User: The target is a bacterial ribosomal protein eL8/eL30/eS12/Gadd45 domain-containing protein.

Target sequence: MNEAKIRTLLGLARRARKLAVGASAVEAHLRKQAIYLILLAEDAGANKERKLQNQLTSLQLKCPVIRYANKHDLGEILNHPDVAIIGVLDRHFADGIIMHAHFDGK

Starting nanobody, numbered sequentially: QVQLVETGGGLVQAGGSLRLSCVASGGTFSRYSMGWFRQAPGKERDFVAGIDNVNGRTYYQDSVKGRFTISRDNAKNTVYLQMNSLKPEDTAVYYCKASRLRTITGRGSIEVWGRGTLVTVSS

Predicted starting complex, target first:
Amino acid sequence: MNEAKIRTLLGLARRARKLAVGASAVEAHLRKQAIYLILLAEDAGANKERKLQNQLTSLQLKCPVIRYANKHDLGEILNHPDVAIIGVLDRHFADGIIMHAHFDGK
Amino acid sequence: QVQLVETGGGLVQAGGSLRLSCVASGGTFSRYSMGWFRQAPGKERDFVAGIDNVNGRTYYQDSVKGRFTISRDNAKNTVYLQMNSLKPEDTAVYYCKASRLRTITGRGSIEVWGRGTLVTVSS
């Protein structure tokens, strides 16, 4: 996992308005099938995690989910108060994040 | 613990083809994204191709696009790399990698490497 490149991609996606930030925004975009990747803070509450899994199952979505950072760190990257969940709304940003999460051989 | 064994390496003439196989044992293969990496003498290990476990989406290094094809067969716990139009610069040890991102269930990321298989492309 290349955290530095993932953080850079998240900053770019935020500036391009290609992030759904927070549970309500993520839920809305899931219903539109507009999410290509979900980032979930490692310290997100069990209720939030269970609700997300129920939503994905109910909608029959196979959206990738990465546990990444914590609520404070995501908040700092996104210039927001503590952020538990983020949806990535652009395939190219999502592919770049997955690429540095899975396919970093260094 | 998943274990990976690569096969199919060897010596081939430029312009030829090889098919690499990576067989996984131990663990649930369908939960892993699979990738091929290569390391030429004196160089860093470099990404070649990847296939995710969710939608089967494929990823390729630019230098191999159109020549190499990654595929997976979850029933056989196997990932393949079909290598066509081989060039001398494709000469390397090829490694299979299994990777699982953290999931909603809270399991940590897991990365496992195979032992590698040597591919030599002669001019």

Reply: The structures and binding effects discussed here are predicted, not measured.

User: Is binding lost with methionine in place of the binder's Tyr59 and aspartate in place of its Ser99?

Reply: Yes, predicted binding declines sharply. Tyr59, in CDR2, hydrogen-bonds to the target's Asp95 and lies against its Met99 and Phe103, while Ser99, in CDR3, hydrogen-bonds to target His102. The mutant has no reliable pose, and the two mutations' effects cannot be separated. The starting design remains the incumbent, the best so far.

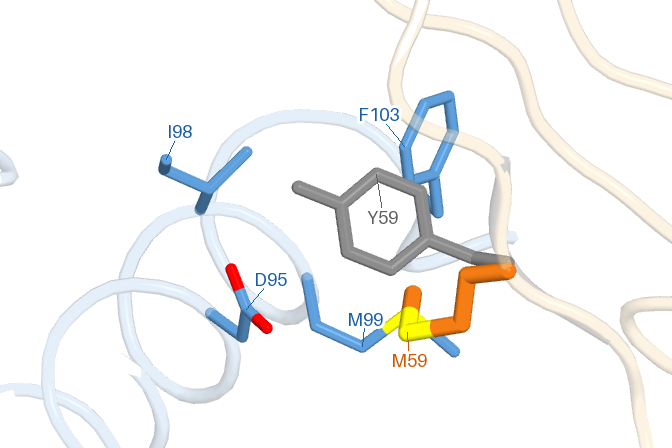
Methionine (orange) in place of Tyr59 (gray) is overlaid on the earlier pose, with target Asp95, Ile98, Met99 and Phe103 in blue. These views use one predicted model apiece and draw its polar contacts as dashes; the text follows the consensus of the predictions, so the two can differ.

User: Does leucine in place of Ile51, with glutamate in place of Tyr59, compromise binding relative to the incumbent?

Reply: Yes, it compromises predicted binding. Ile51 in CDR2 only grazes target Phe103. Glutamate removes the ring at 59 and could be repelled by target Asp95, but without a dependable pose that is only an inference.

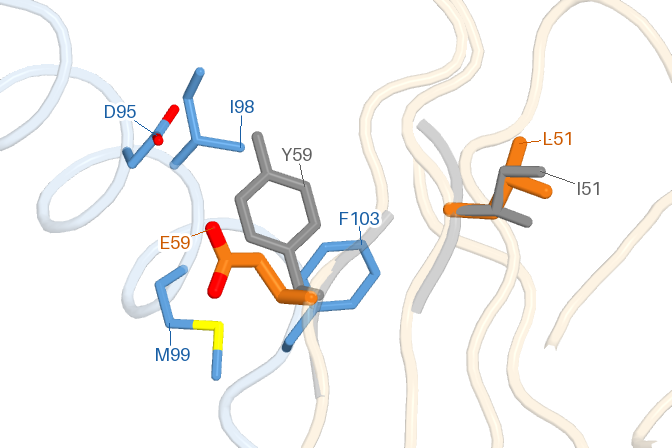
Leucine in place of Ile51 and glutamate in place of Tyr59 are overlaid on the earlier pose, with target Asp95 and Phe103.

User: In what direction, if any, would isoleucine in place of Asp52 move binding to the target?

Reply: Upward, by a large predicted margin. Aspartate at this CDR2 position makes no lasting contact, whereas isoleucine nestles against target Ile98, His102 and Phe103. This largely nonpolar patch probably suits a hydrocarbon better than a charge that prefers water. Among other adjustments, binder Asn55 gains a hydrogen bond to the backbone of target Lys62. This mutant becomes the incumbent.

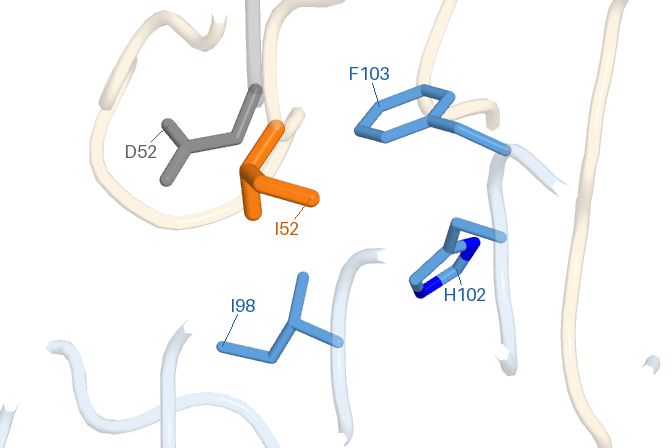
Isoleucine in place of Asp52 is shown with target Ile98, His102 and Phe103.

User: Which direction does binding move with methionine in place of Arg102?

Reply: Nowhere; predicted binding stays about flat. This CDR3 residue trades contact with target Arg67 for contact with target Val65, and binder Trp113 parts from target Gly105. The positive charge seems dispensable here, but the incumbent keeps its arginine.

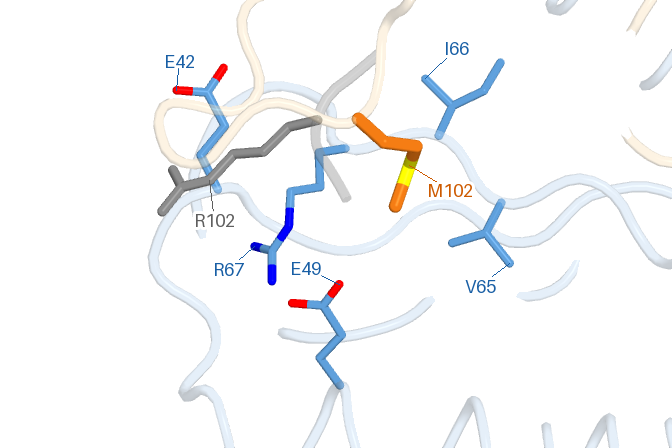
Methionine in place of Arg102 appears with target Glu42, Val65 and Arg67.

User: Is binding lost with proline in place of Lys97?

Reply: Yes, modelled binding falls steeply. Lys97 in CDR3 hydrogen-bonds to the target backbone at His102 and Asp104. Proline cannot donate such bonds and holds no stable contact, and the binder shifts position. Its rigid ring may also distort the base of the loop.

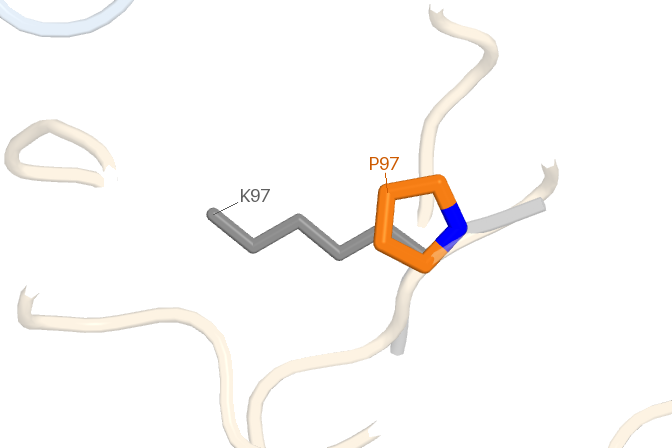
Proline in place of Lys97 is shown with the old binder overlaid on the new pose.

User: Does phenylalanine in place of Met34, with alanine in place of Thr103, compromise binding?

Reply: No, it roughly matches the incumbent in the predictions and is not kept. Either residue at CDR1 position 34 merely brushes target Phe103. In CDR3, threonine skims target Glu49 and Arg67, and alanine only the latter. Such marginal contacts probably leave little to gain or lose.

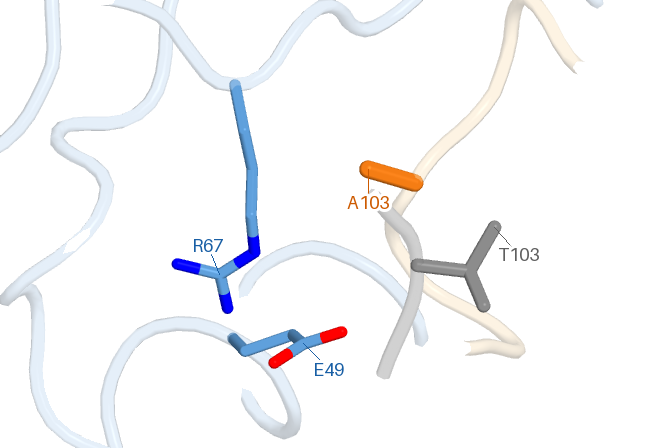
Alanine in place of Thr103 is drawn with target Glu49 and Arg67.

User: In what direction, if any, would histidine in place of Ser33 move binding?

Reply: Downward, the predictions say. Both side chains at this CDR1 position rest against target His102, so the contacts do not explain the drop. A ring may simply be too bulky where serine fits.

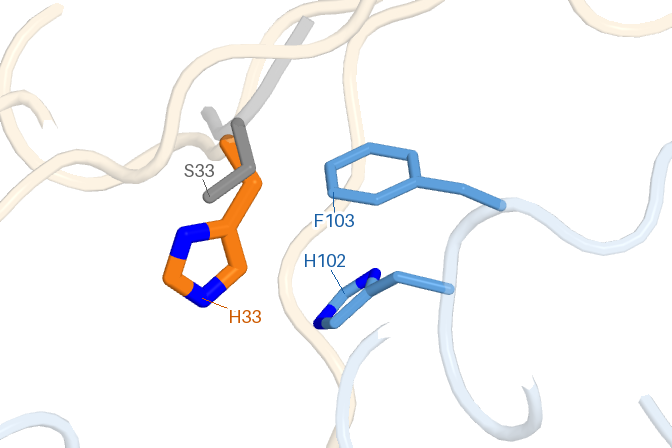
Histidine in place of Ser33 appears with target His102 and Phe103.

User: Which direction does binding move with leucine in place of Tyr59?

Reply: Predicted binding moves downward. Tyrosine spans target Asp95, Ile98, Met99 and Phe103, while leucine meets only the target's Met99 and His100. The pose changes, and the binder's framework Phe37 leaves target Asp104 and Gly105. Hydrophobicity alone seems a poor substitute for a broad, flat ring.

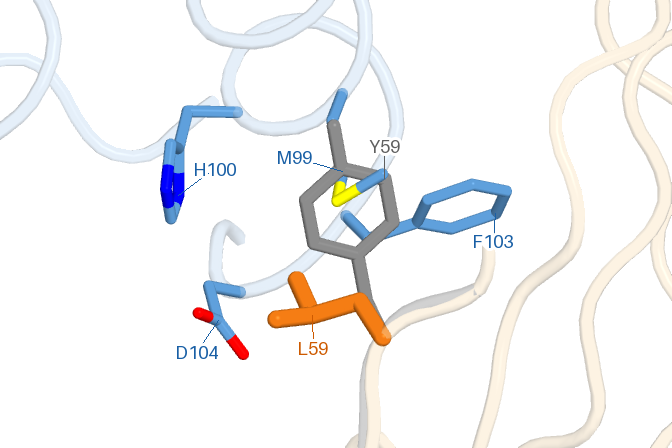
Leucine in place of Tyr59 is shown with target Met99 and His100, the old binder overlaid on the new pose.

User: Is binding lost with glutamate in place of Ile52 and lysine in place of Arg57?

Reply: Yes, computed binding declines. Glutamate gives up isoleucine's packing and only grazes target Pro64 and Phe103. Lysine, also in CDR2, preserves arginine's salt bridge to target Asp95. The returning charge at 52 is thus the likelier cause, though this mutant does not isolate it.

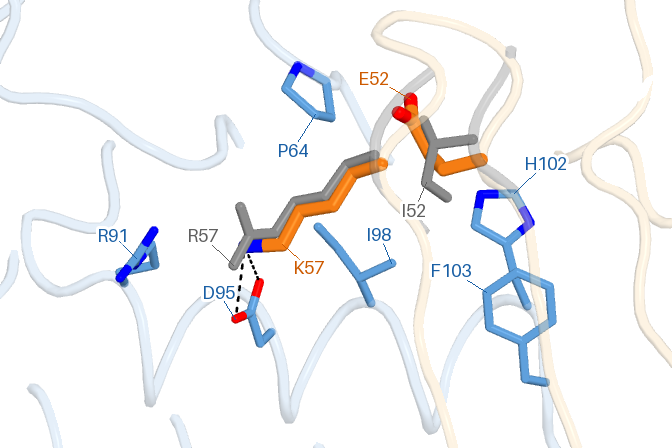
Glutamate in place of Ile52 and lysine in place of Arg57 appear with target Pro64, Asp95 and Phe103.

User: Does glutamate in place of Asn55 compromise binding relative to the incumbent?

Reply: Yes, it is predicted to. Asn55 in CDR2 hydrogen-bonds to the backbone of target Lys62, whereas glutamate only skirts the target from Lys62 to Val65, in an altered pose. An amide can donate a hydrogen bond and a carboxylate cannot, which may account for the loss.

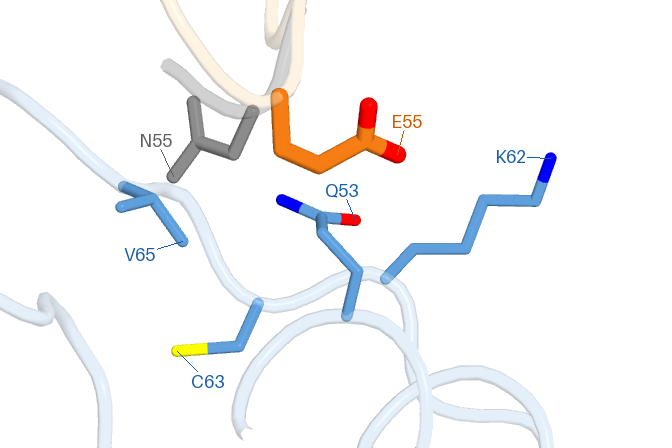
Glutamate in place of Asn55 is shown with target Lys62, Cys63 and Val65, the old binder overlaid on the new pose.

User: In what direction, if any, would isoleucine in place of Gly35 move binding?

Reply: Downward, as modelled. Isoleucine at this CDR1 position presses against target Phe103, which glycine hardly reaches. However, binder Lys97 loses its hydrogen bond to target Asp104, and binder Leu101 and Trp113 lose packing. The added bulk seems to cost more elsewhere than it earns locally.

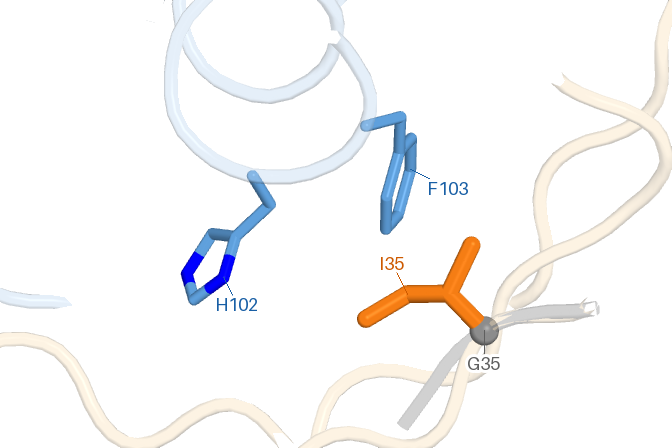
Isoleucine in place of Gly35 is drawn with target His102 and Phe103.

User: Which direction does binding move with lysine in place of Arg57 and phenylalanine in place of Tyr59?

Reply: Nowhere much; predicted binding stays level, so the incumbent stands. Lysine retains the salt bridge to target Asp95. Phenylalanine cannot hydrogen-bond to that residue but still covers it, along with target Ile98 and Met99. Although some other contacts lapse, the result suggests that tyrosine's ring matters more than its hydroxyl.

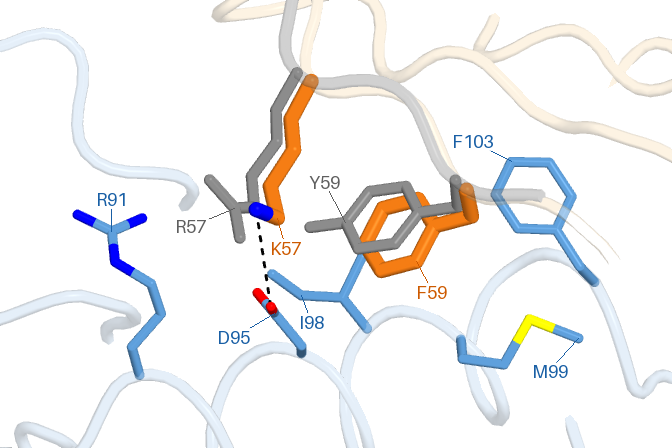
Lysine in place of Arg57 and phenylalanine in place of Tyr59 appear with target Asp95, Ile98 and Met99.

User: Is binding lost with phenylalanine in place of Ile52 and glutamate in place of Gly108?

Reply: Yes, a large decline is predicted. Phenylalanine keeps target Ile98 and His102 but exchanges the target's Phe103 for its Pro64, and binder Tyr59 loses its hydrogen bond to target Asp95. CDR3 position 108 makes no persistent contact either way. The ring may fit poorly, losing glycine may strain the loop, or both.

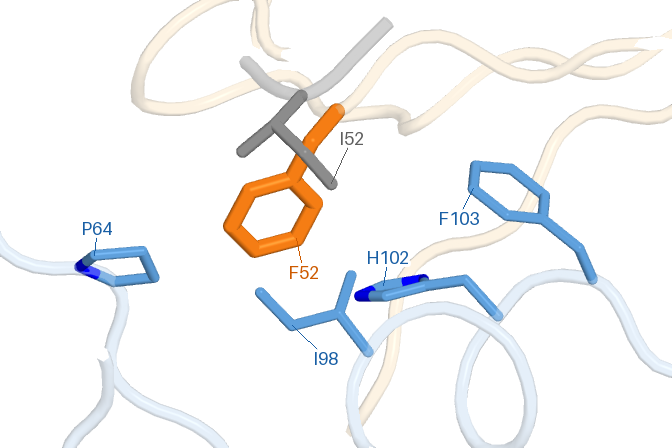
Phenylalanine in place of Ile52 is shown with target Pro64, Ile98, His102 and Phe103.

User: Does tyrosine in place of Arg57, with asparagine in place of Tyr59, compromise binding?

Reply: Yes, predicted binding suffers severely. The new tyrosine reaches target Pro64 and Ile98 and hydrogen-bonds to target Asp95, but the salt bridge is gone. Asparagine scarcely meets target Phe103, and the binder repositions. A ring at 57 apparently cannot make up for losing both the charge there and the ring at 59.

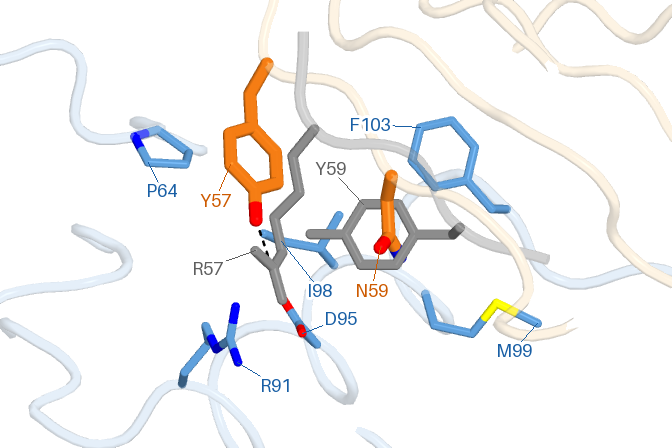
Tyrosine in place of Arg57 and asparagine in place of Tyr59 appear with target Pro64, Asp95, Ile98 and Phe103.

User: In what direction, if any, would threonine in place of Ser99 and valine in place of Ile104 move binding?

Reply: Upward, according to the predictions. Serine hydrogen-bonds to target His102; threonine bonds to that residue's backbone and also packs against it. Binder Ser33 gains a hydrogen bond to the same histidine, while binder Lys97 loses its own. Valine, further along CDR3, preserves isoleucine's contacts with target Glu49 and Gln53. Threonine's extra methyl may improve the fit, but the credit belongs to the pair, and both enter the new incumbent.

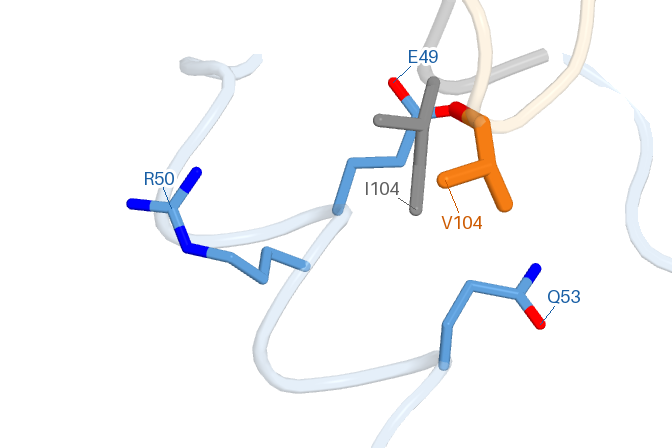
Valine in place of Ile104 is drawn with target Glu49, Arg50 and Gln53.

User: Which direction does binding move with valine in place of Ser33 and glutamate in place of Thr99?

Reply: Sharply downward, as computed. Valine still lies against target His102 and Phe103 but cannot form serine's hydrogen bond. Glutamate bonds to target His102, though no longer to its backbone. The pose moves and binder Ile52 separates from that histidine, suggesting that the larger pair fits this spot poorly.

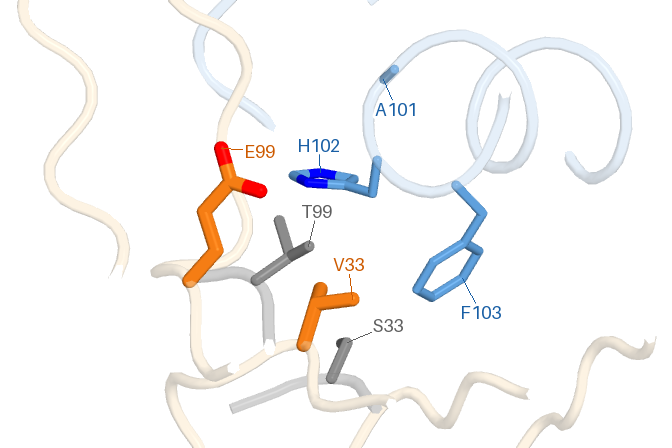
Valine in place of Ser33 and glutamate in place of Thr99 appear with target Ala101, His102 and Phe103.

User: Is binding lost with serine in place of Arg57?

Reply: Yes, it is expected to decline. Serine keeps neither the salt bridge to target Asp95 nor the contact with target Arg91, and binder Tyr59 also loses its hydrogen bond to that aspartate. Arginine's contacts seem to outweigh any repulsion from the target's nearby positive charge.

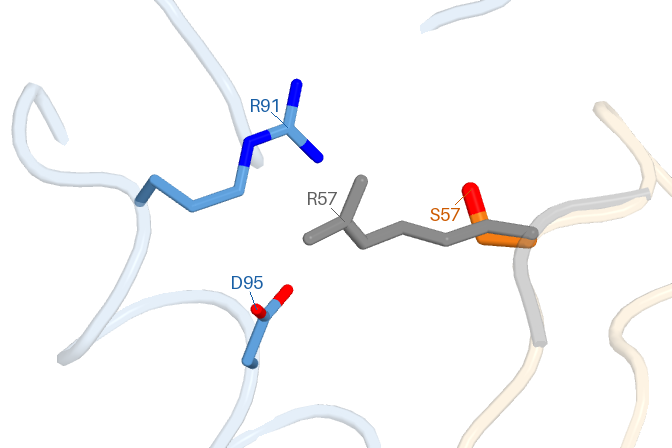
Serine in place of Arg57 is shown with target Arg91 and Asp95.

User: Does proline in place of Ser109 compromise binding relative to the incumbent?

Reply: Yes, modelled binding weakens. Neither residue at this CDR3 position consistently touches the target, so the contacts offer no explanation. Proline might restrict the shape of the loop.

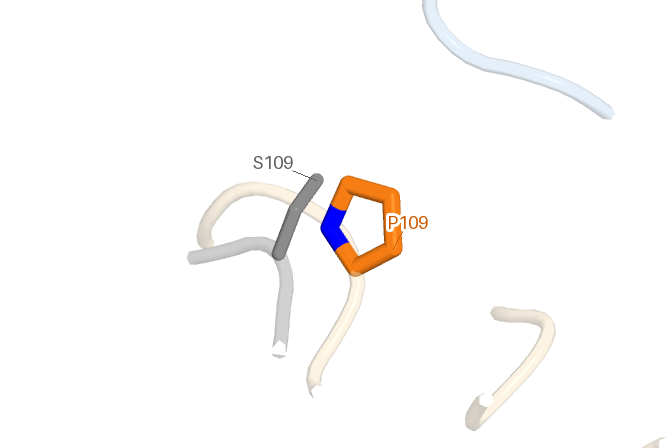
Proline in place of Ser109 is shown with no target residue near enough to draw.

User: In what direction, if any, would serine in place of Arg57 and glutamate in place of Thr99 move binding?

Reply: Far downward in the predictions, with no trustworthy pose to inspect. The incumbent uses these residues to hold target Asp95 and His102. Serine alone gives a smaller predicted loss, so glutamate probably adds harm, perhaps through its length or charge.

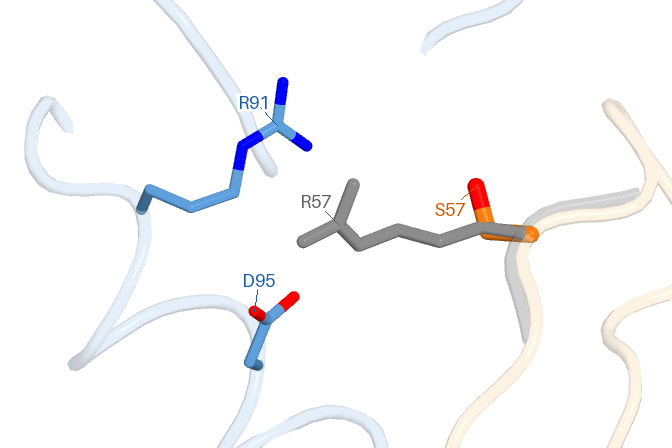
Serine in place of Arg57 is overlaid on the earlier pose, with target Arg91 and Asp95.

User: Which design is best overall, and what does this target want from a binder?

Reply: The best carries isoleucine in place of Asp52, threonine in place of Ser99 and valine in place of Ile104. It is predicted to bind far better than the start, with a confidently modelled interface.

Final sequence: QVQLVETGGGLVQAGGSLRLSCVASGGTFSRYSMGWFRQAPGKERDFVAGIINVNGRTYYQDSVKGRFTISRDNAKNTVYLQMNSLKPEDTAVYYCKATRLRTVTGRGSIEVWGRGTLVTVSS

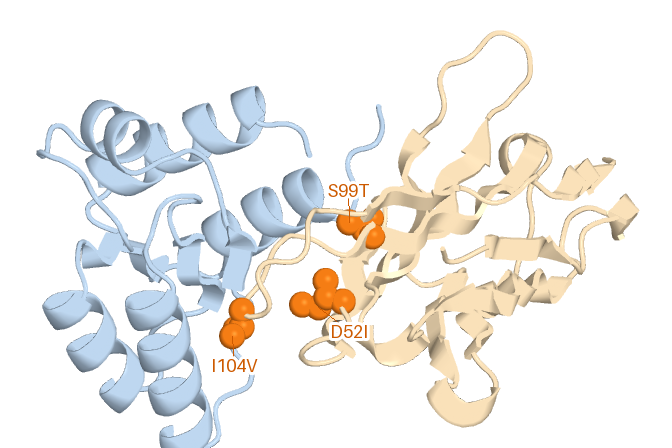
The final complex shows the target in pale blue and the binder in pale orange, with side chains that differ from the start as orange spheres.

The predictions favor nonpolar cover for the target's Ile98, Met99, His102 and Phe103. On the binder, that means isoleucine at 52, the clearest single gain, and an aromatic ring at 59, alongside the untested framework residues Phe37 and Phe47.

Around that core, they favor a long, positive side chain at binder position 57 for target Asp95, small hydroxyl-bearing residues at 33 and 99 for target His102, and the donors Asn55 and Lys97 for the target's backbone. In CDR3, Leu101 and Val104 extend the packing, while position 102 tolerates methionine.

They disfavor acidic residues at binder positions 52 and 55, and probably at 59 and 99, as well as bulky side chains at 33 or 35 and proline at 97 or 109.